# Minibinder design against a CarD family regulator

The target is a CarD family transcriptional regulator from Ornithinimicrobium, possibly a single domain of it.

Target sequence: MQLVHDQIVVHPHHGPARVAGFTERELRGRLLRYVRLEVEGSSLTIAVPLGSVEEVGVREPMCREELDDLFGVLTAPGARQEKQWARRIKDEVQRLRTGDVLTIAGVVRDLVRRREERGLSLGERDLLRDARRPLISELVGCLRMSGEQCDSVVEEAVLDGVVPAVPLQLAEAS

Starting binder sequence: MPKYTLSEYAERLVEAAENGATPEELRALYVEAREDTEGYPYGAVSFFDALFEAGDDDDLYEAL

Predicted structure:
């Protein structure tokens, strides 16, 4: 991926970070370049080798179209309903295995709505917790909001059909 | 380090269900597994995958 100064990226463990610059270091006779990332909301600065950025899991925040698709899923009517509880869990686990953010959003939507209608079992609560984590991480990268605020945004989209009119966090003036 | 692997925890849960463990006992075993494996690449998704491979007991899933 190409990185530019002041670009916002999402680190898989530290969340949103700003590209603060690049440094070079000689290692075993080779010149290696690193990107410096300033973690948002923290004094932490991390250095990632440019050759390792994608392996580490650093990525760009969702674009506007991807964000629109995400909220489209969160607000949409639920899909089919499984008759048996065990089969429903199996379906939800299979969907979460994809790792696709839109599919994950659909599972979160369905579990949040079920929580409000009937409540969740212990296993379903754990599935929702695990599914919510990557979804919130994507939103924190796009929205200038805390994880708690993003969680509320998801809840409102799912339950009330409210889509926020927030600017993307991307460095549009850079 | 976990005391058991995900597969081993899943087998323990399925065996307990087959041996007539109560829903409370099954949930206790589930919580033990979750706490022992929390923070590793083992999430609820991975644990339920292991459960599906260990056995397909509808009563177990309804307890959880």
């Amino acid at each position: 991926m190409q990185l530019v100064h002041d670009q916002i990226v999402v680190h898989p463990h530290h969340g949103p970070a700003r590209v603060a610059g690049f440094t070079e270091r000689e290692l075993r006779g080779r010149l290696l370049r690193y990107v410096r990332l300033e973690v948002e909301g923290s004094s932490l600065t991390i250095a990632v080798p440019l050759g390792s950025v994608e392996e580490v899991g650093v990525r760009e925040p969702m674009c506007r179209e991807e964000l629109d698709d995400l909220f489209g899923v969160l607000t949409a009517p639920g899909a089919r309903q499984e008759k048996q509880w065990a089969r429903r869990i199996k379906d939800e686990v299979q969907r979460l295995r994809t790792g696709d953010v839109l599919t994950i959003a659909g599972v979160v939507r369905d579990l949040v709505r079920r929580r409000e209608e009937r409540g969740l079992s212990l296993g379903e609560r754990d599935l929702l917790r695990d599914a919510r984590r990557p979804l919130i991480s994507e939103l924190v990268g796009c929205l200038r909001m805390s994880g708690e605020q993003c969680d509320s945004v998801v809840e409102e989209a799912v339950l009330d059909g409210v889509v926020p009119a927030v600017p993307l966090q991307l460095a549009e003036a850079s | 380090m976990p005391k058991y692997t995900l597969s081993e925890y899943a087998e323990r849960l399925v065996e307990a269900a087959e041996n007539g463990a109560t829903p409370e006992e099954l949930r206790a075993l589930y919580v033990e597994a979750r706490e022992d494996t929390e923070g590793y690449p083992y999430g609820a998704v991975s644990f339920f995958d292991a459960l599906f491979e260990a056995g397909d007991d509808d009563d177990l899933y309804e307890a959880l």

All structures and changes in binding described here are computed, and none has been checked by measurement.

Variant 1. For Arg34→Glu + Asp49→Pro + Glu62→Asp, the model expects binding to fall far below that of the starting binder, which remains the incumbent. No reliable complex emerges. Originally, binder Arg34 and Asp49 form salt bridges with target Asp126 and Arg97, and binder Glu62 rests on target Trp85. Plausibly, Glu34 turns an attraction into repulsion, while Pro49 removes a charge and distorts helix 3.

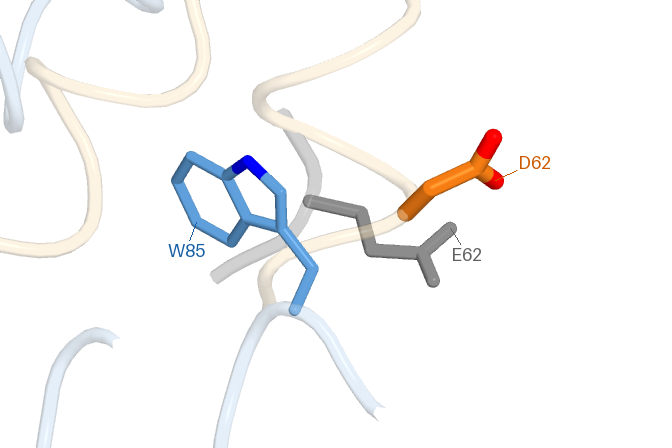
Glu62→Asp near target Trp85, overlaid on the earlier pose, with the old side chain gray, the new one orange and target residues blue. Each close-up shows one of several predicted models, with close polar atoms joined by dashes; the text counts only contacts that most of the models share.

Variant 2. Under Asp49→Glu, predicted affinity for the target goes up, and this variant becomes the incumbent. Both residues, on binder helix 3, lie against target Arg97 and form a salt bridge with it. The extra methylene may let the carboxylate reach its partner more comfortably, but the contacts themselves do not explain the gain.

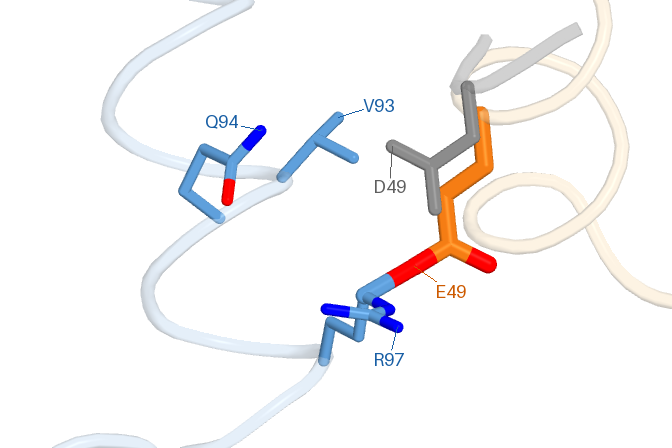
Asp49→Glu with target Val93, Gln94 and Arg97.

Variant 3. Tyr30→Trp + Thr37→Leu + Tyr42→Met + Gly43→Pro in the binder is expected to raise affinity, and all four mutations are carried forward. On helix 2, Trp30 keeps the tyrosine's contact with target Leu122 and hydrogen bond to Asp126, while its packing shifts from Asp126 to Gly123. In the following loop, Met42 reaches target Leu96, Asp130 and Pro134, where tyrosine had no lasting contact.

Binder Leu37 stays off the interface, and Pro43 only grazes it. Binder Val45 gains a backbone hydrogen bond to target Asp130, though Glu49 and Tyr61 each lose some packing. Better coverage of nonpolar surface is a likely benefit, but no mutation can be credited alone.

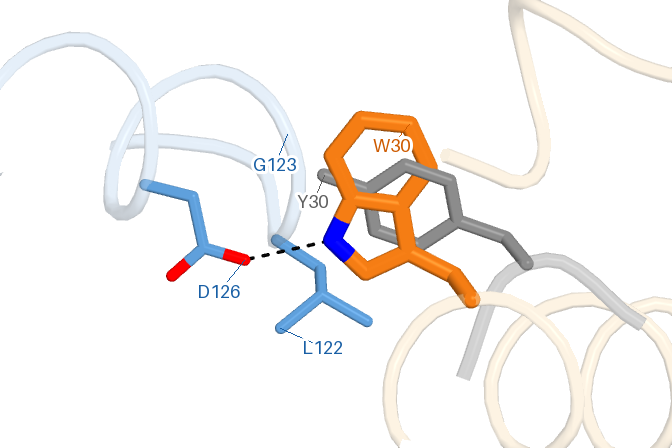
Tyr30→Trp with target Leu122, Gly123 and Asp126.

Variant 4. Were the binder to take on Tyr40→Trp + Met42→Tyr + Ala44→Asn + Leu64→Phe, the predicted result would be a large loss of binding. The model cannot place this variant with confidence. In the incumbent, Ala44 sits against target Asp126 and Leu127 with its backbone bonded to Asp130, so asparagine may be too large. Tyr42 also undoes the recently added methionine, and Phe64 enlarges the terminal residue whose backbone holds target Ser121, Leu122 and Gly123.

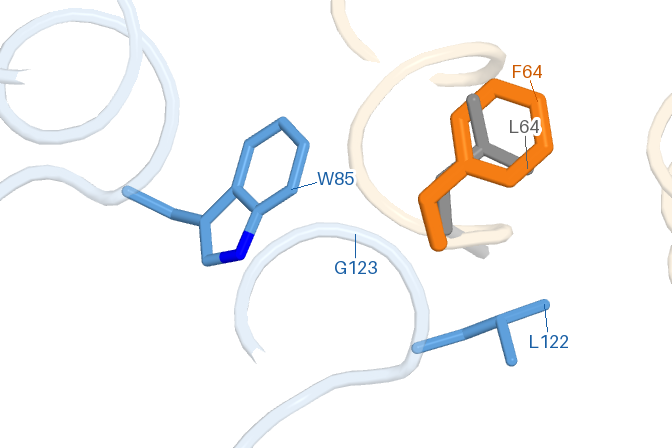
Leu64→Phe with target Trp85, Leu122 and Gly123.

Variant 5. For Ser46→Asn + Phe47→Leu + Glu49→Ala, the model expects binding to rise, making this the new incumbent. Two polar links from helix 3 to target Arg97 disappear: the Ser46 hydrogen bond and the Glu49 salt bridge. Asn46 only brushes that arginine, while Ala49 packs against it in place of glutamate's contact with target Val93. Binder Val45 now reaches target Leu127, and position 47 remains outside the interface.

The salt bridge is evidently dispensable in this combination. An exposed ion pair can yield little net benefit, and alanine favors a helix, though the three mutations are not tested separately.

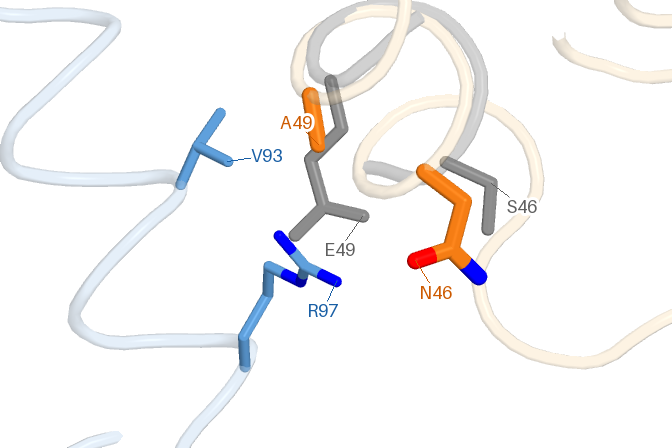
Glu49→Ala and Ser46→Asn with target Val93 and Arg97.

Variant 6. Under Ser7→Glu + Glu11→Gln + Glu38→Asp, predicted affinity holds about steady, and the incumbent stays. Binder positions 7 and 11 lie on helix 1 and make no persistent target contact before or after. On helix 2, Asp38 preserves glutamate's salt bridge to target Arg133, so the interface chemistry is essentially the same.

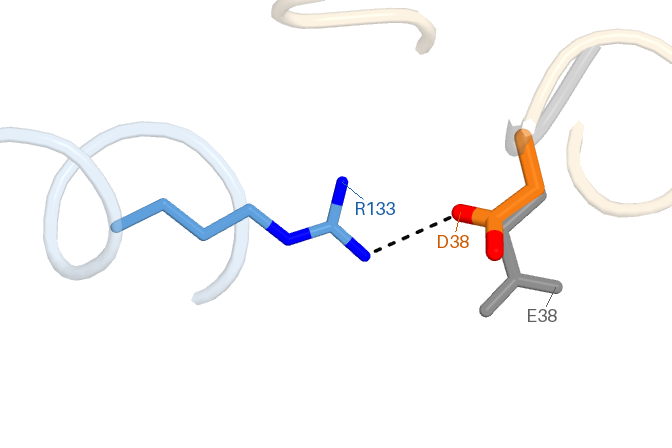
Glu38→Asp with target Arg133.

Variant 7. Tyr40→Ile in the binder is expected to leave affinity roughly intact and is not adopted. Neither side chain at this loop position engages the target steadily. Nearby, binder Met42 loses its contact with target Leu96, which suggests that this one contact can be given up at little cost.

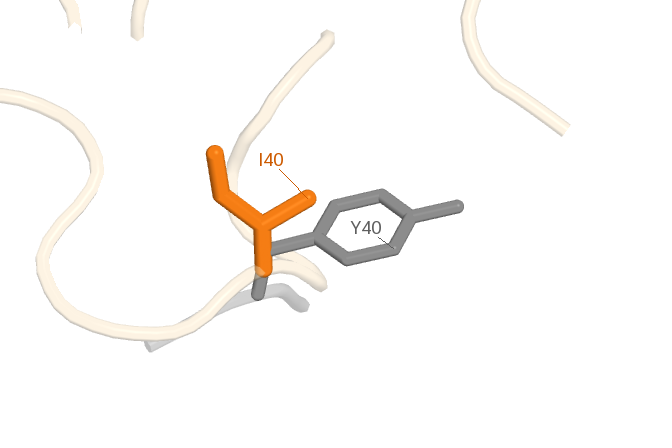
Tyr40→Ile, with no target residue near enough to be drawn.

Variant 8. Were the binder to take on Arg34→Ile + Met42→Arg + Ala44→Lys, the model would expect a severe loss of binding. No dependable pose is found. Ile34 replaces an arginine that lies against target Asp126, albeit near the like charges of Arg129 and Arg133. Although target Asp130 might seem to invite positive residues at binder positions 42 and 44, these also face target Leu96 and Leu127, respectively. Long, charged side chains probably fit poorly there.

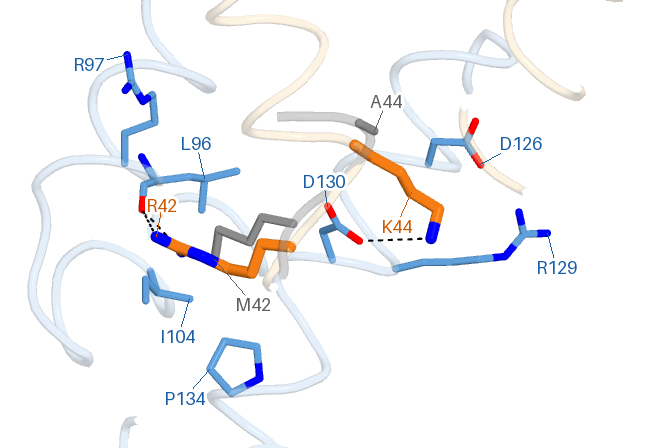
Ala44→Lys and Met42→Arg with target residues including Leu96, Asp126, Asp130 and Pro134.

Variant 9. For Glu38→Asp alone, the model expects binding to hold near the level of the incumbent, which is retained. This time the shorter acid only skims target Arg133, without the salt bridge seen in variant 6. Since both variants fare about the same, that bridge appears to contribute little.

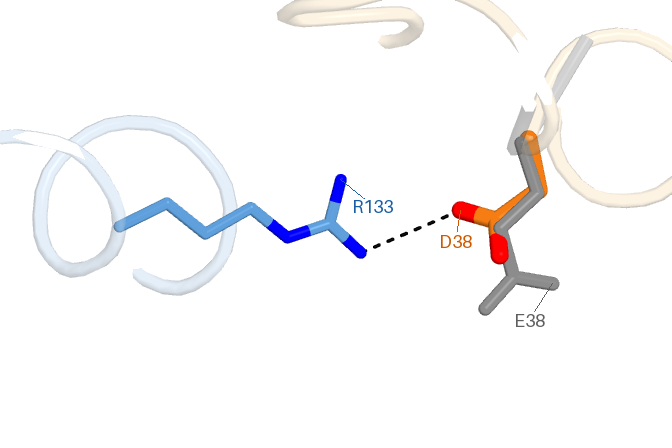
The single mutation Glu38→Asp beside target Arg133.

Variant 10. Under Val31→Thr + Met42→Lys + Asp56→Gln + Leu64→Met, predicted affinity goes down sharply, and no credible complex is obtained. In the incumbent, Val31 touches target Leu122, Met42 covers Leu96 and Pro134, and Asp56 pairs with Lys90. The variant thus puts polar groups at two largely nonpolar contacts, neutralizes an ion pair and alters the C-terminal residue. Any of these could contribute.

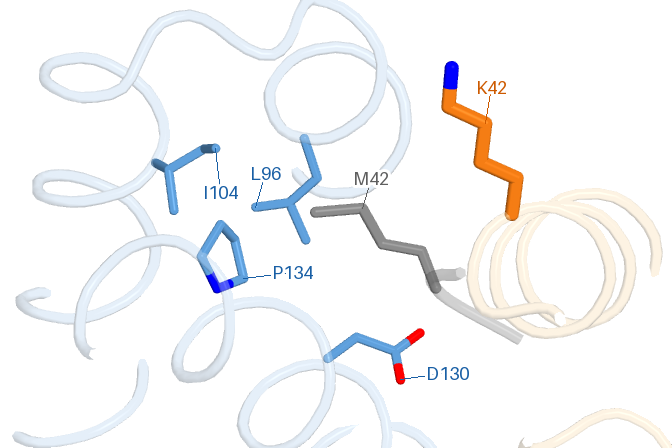
Met42→Lys overlaid on the earlier pose, with target Leu96, Ile104, Asp130 and Pro134.

Variant 11. Pro43→Ala + Asn46→Val + Phe52→Gln + Leu64→Tyr in the binder is expected to lower affinity greatly. Phe52, on helix 3, spans target Ile89, Lys90 and Val93, whereas glutamine reaches only Lys90. Tyr64 keeps the backbone bond to target Gly123 but drops those to Ser121 and Leu122. Ala43 gains a backbone bond to target Asp130 as binder Val45 loses its own, and Val46 has no lasting contact. Reduced hydrophobic burial and a looser C-terminus are reasonable suspects.

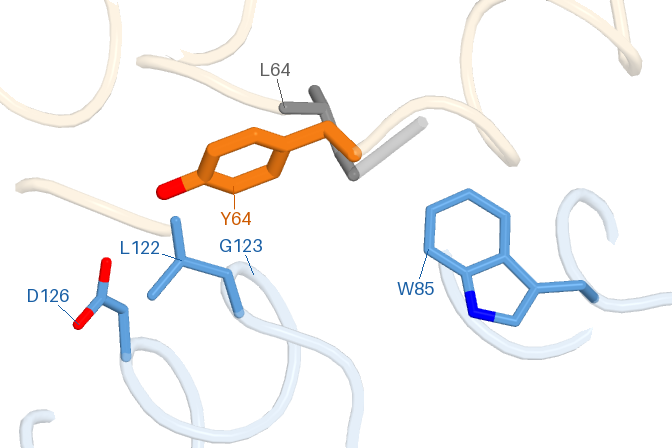
Leu64→Tyr with target Trp85, Leu122, Gly123 and Asp126.

Variant 12. Were the binder to take on Arg27→Tyr + Glu38→Tyr + Ala49→Ser + Tyr61→Ala, the computed result would be much weaker binding. Tyr27 still meets target Leu122 and Ser49 adds a hydrogen bond to Arg97, but Tyr38 gives up the bridge to Arg133. On helix 4, Ala61 scarcely reaches target Trp85, which the tyrosine ring covered. Binder Val31 and Phe52 also lose contact with target Leu122 and Val93, respectively. The lost packing may outweigh the new hydrogen bond.

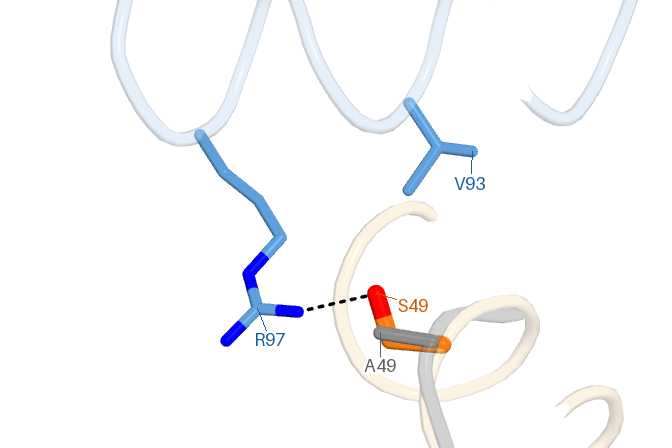
Ala49→Ser with target Val93 and Arg97.

Variant 13. For Leu64→Pro, the model expects binding to fall. The backbone of binder Leu64 hydrogen-bonds to target Ser121, Leu122 and Gly123, and proline retains only the bond to Leu122. Its ring restricts the backbone and leaves no amide hydrogen, which probably spoils the geometry of the terminus. Binder Met42 and Phe52 also slip off target Leu96 and Val93. As a lone mutation, this ties the predicted loss directly to position 64.

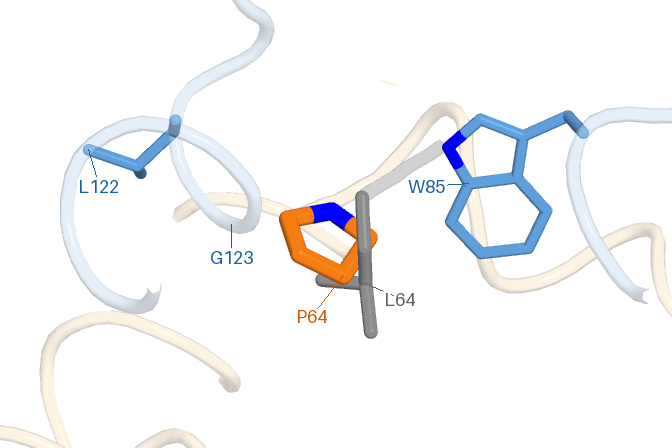
Leu64→Pro with target Trp85, Leu122 and Gly123.

Variant 14. Under Ser7→Glu, modelled affinity stays about level, so the incumbent is kept. As in variant 6, this helix 1 position has no steady target contact, and the added charge seems to matter little.

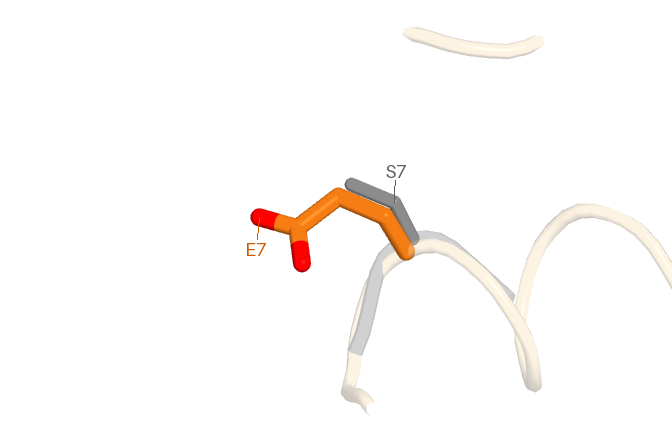
Ser7→Glu, with no target residue in drawing range.

Variant 15. Arg27→Asn + Glu38→Lys + Leu64→Tyr in the binder is expected to reduce affinity. Asn27 maintains contact with target Leu122, although binder Val31 loses it. Lys38 no longer engages target Arg133, whose charge it now shares. Tyr64 bonds to target Ser121 but not to Leu122 or Gly123. As in variant 11, tyrosine leaves only one of the three backbone links, which may account for part of the decline.

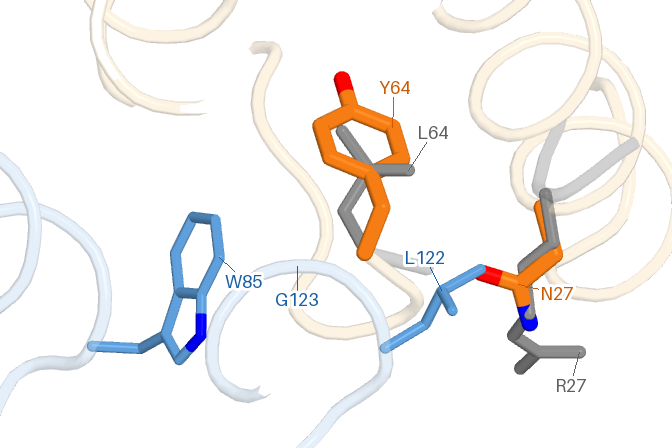
Leu64→Tyr and Arg27→Asn with target Trp85, Leu122 and Gly123.

Variant 16. Were the binder to take on Trp30→Leu + Ala44→Lys + Phe48→Ile + Asp56→Arg, the predicted result would be a steep drop in binding. The pose is too uncertain to assign new contacts. The incumbent's Phe48 is central, touching target Trp85, Ile89, Val93, Gly123 and Leu127, and isoleucine is unlikely to fill that space. Leu30 cannot donate tryptophan's hydrogen bond to target Asp126, Lys44 probably crowds a tight site, and Arg56 brings a like charge toward target Lys90.

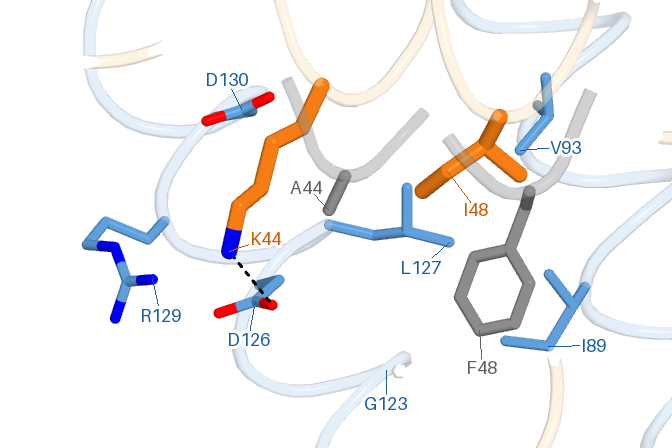
Phe48→Ile and Ala44→Lys with target residues including Ile89, Val93, Asp126 and Leu127.

Variant 17. For Glu38→Asp + Met42→Ile + Asp56→Asn, the model expects binding to weaken. Asp38 bridges to target Arg133 and was tolerated alone, which points to the other two mutations. Branched Ile42 touches target Asp130 but misses Leu96 and Pro134, while neutral Asn56 loses the salt bridge to target Lys90. The shares of these two loop changes cannot be separated.

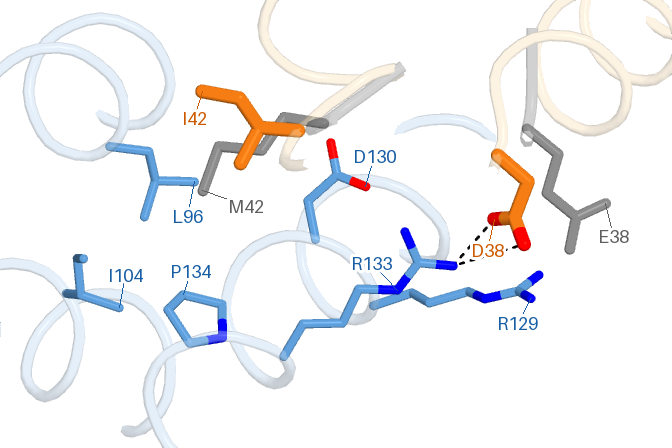
Met42→Ile and Glu38→Asp with target residues including Leu96, Asp130, Arg133 and Pro134.

Variant 18. Under Trp30→Tyr + Glu38→Arg + Met42→Phe, predicted affinity goes down. Tyr30 keeps the hydrogen bond to target Asp126 and the contact with Leu122, but no longer covers Gly123. Arg38 makes no stable contact in place of the bridge to target Arg133, and Phe42 reaches Asp130 and Pro134 without Leu96. Binder Val31 and Phe48 lose target Leu122 and Trp85, respectively, so several small packing losses may add up.

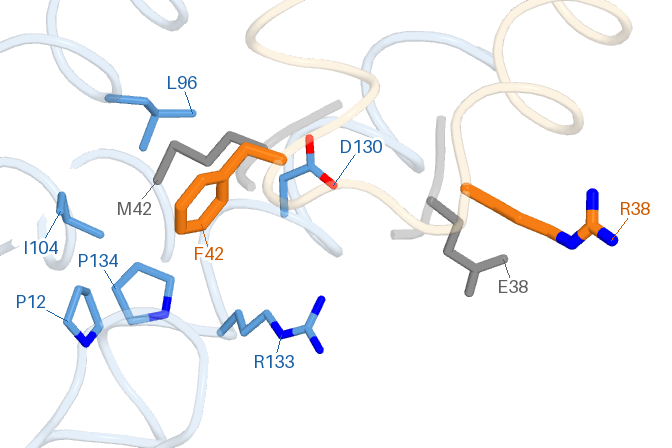
Met42→Phe and Glu38→Arg with target residues including Leu96, Asp130, Arg133 and Pro134.

Variant 19. Arg27→His + Asn46→Gly + Leu64→Glu in the binder is expected to lower affinity substantially. His27 still lies on target Leu122, though binder Val31 leaves it. Gly46 loses a faint contact with target Arg97 and may destabilize helix 3. Glu64 rests against target Trp85 and Ser121 but makes none of leucine's three backbone hydrogen bonds, a likely contributor to the loss.

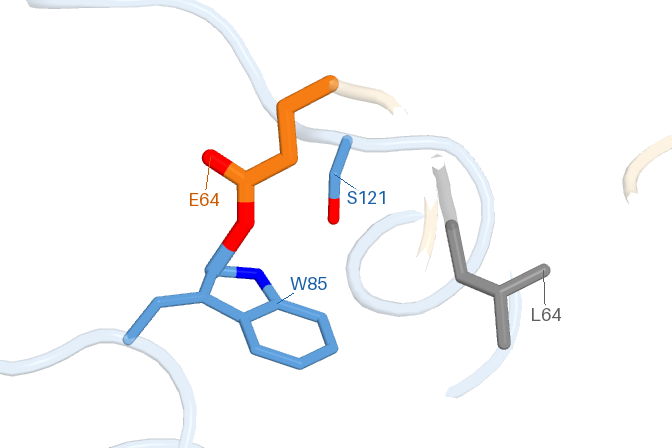
Leu64→Glu with target Trp85 and Ser121, the old binder overlaid on the new pose.

The best design overall is variant 5, which has a confidently modelled interface and is predicted to bind far better than the starting binder. It carries Tyr30→Trp + Thr37→Leu + Tyr42→Met + Gly43→Pro + Ser46→Asn + Phe47→Leu + Asp49→Ala.

Final binder sequence: MPKYTLSEYAERLVEAAENGATPEELRALWVEAREDLEGYPMPAVNLFAALFEAGDDDDLYEAL

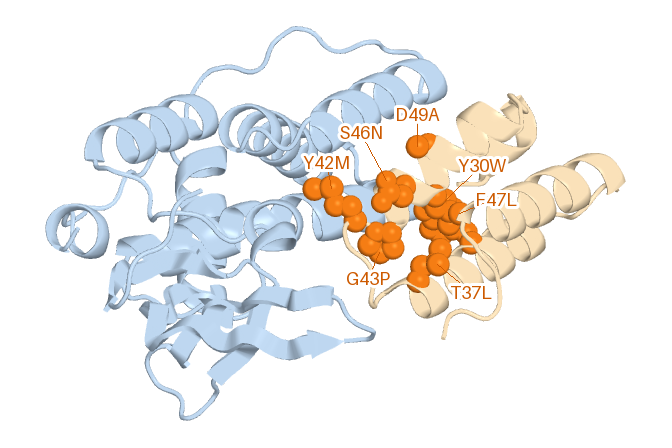
The whole final complex, with the target pale blue, the binder pale orange and side chains that differ from the start as orange spheres.

For this target, the predictions favor a hydrophobic center on binder helix 3. Phe48 and Phe52 cover the surface around target Ile89 and Val93, Val45 lies on Leu96 and Leu127, and a small Ala44 sits close, with the backbones of 44 and 45 bonding to Asp130. Around this center, the preferred binder residues are Trp30 and Val31 at target Leu122, flexible Met42 at Pro134 and aromatic Tyr61 at Trp85. Leu64 is favored at the terminus, where its backbone bonds to target Ser121 through Gly123.

Charge pairing appears secondary. Binder Asp56 complements target Lys90 and either acid serves at 38, while alanine suffices at 49 and positions 7, 11 and 40 tolerate the changes tried. The predictions argue against larger residues at 44, charged ones at 42, positive ones at 38, shrinking the interface aromatics and replacing Leu64. Of these warnings, only proline at 64 is tested alone, so the rest are inferences from combined mutations.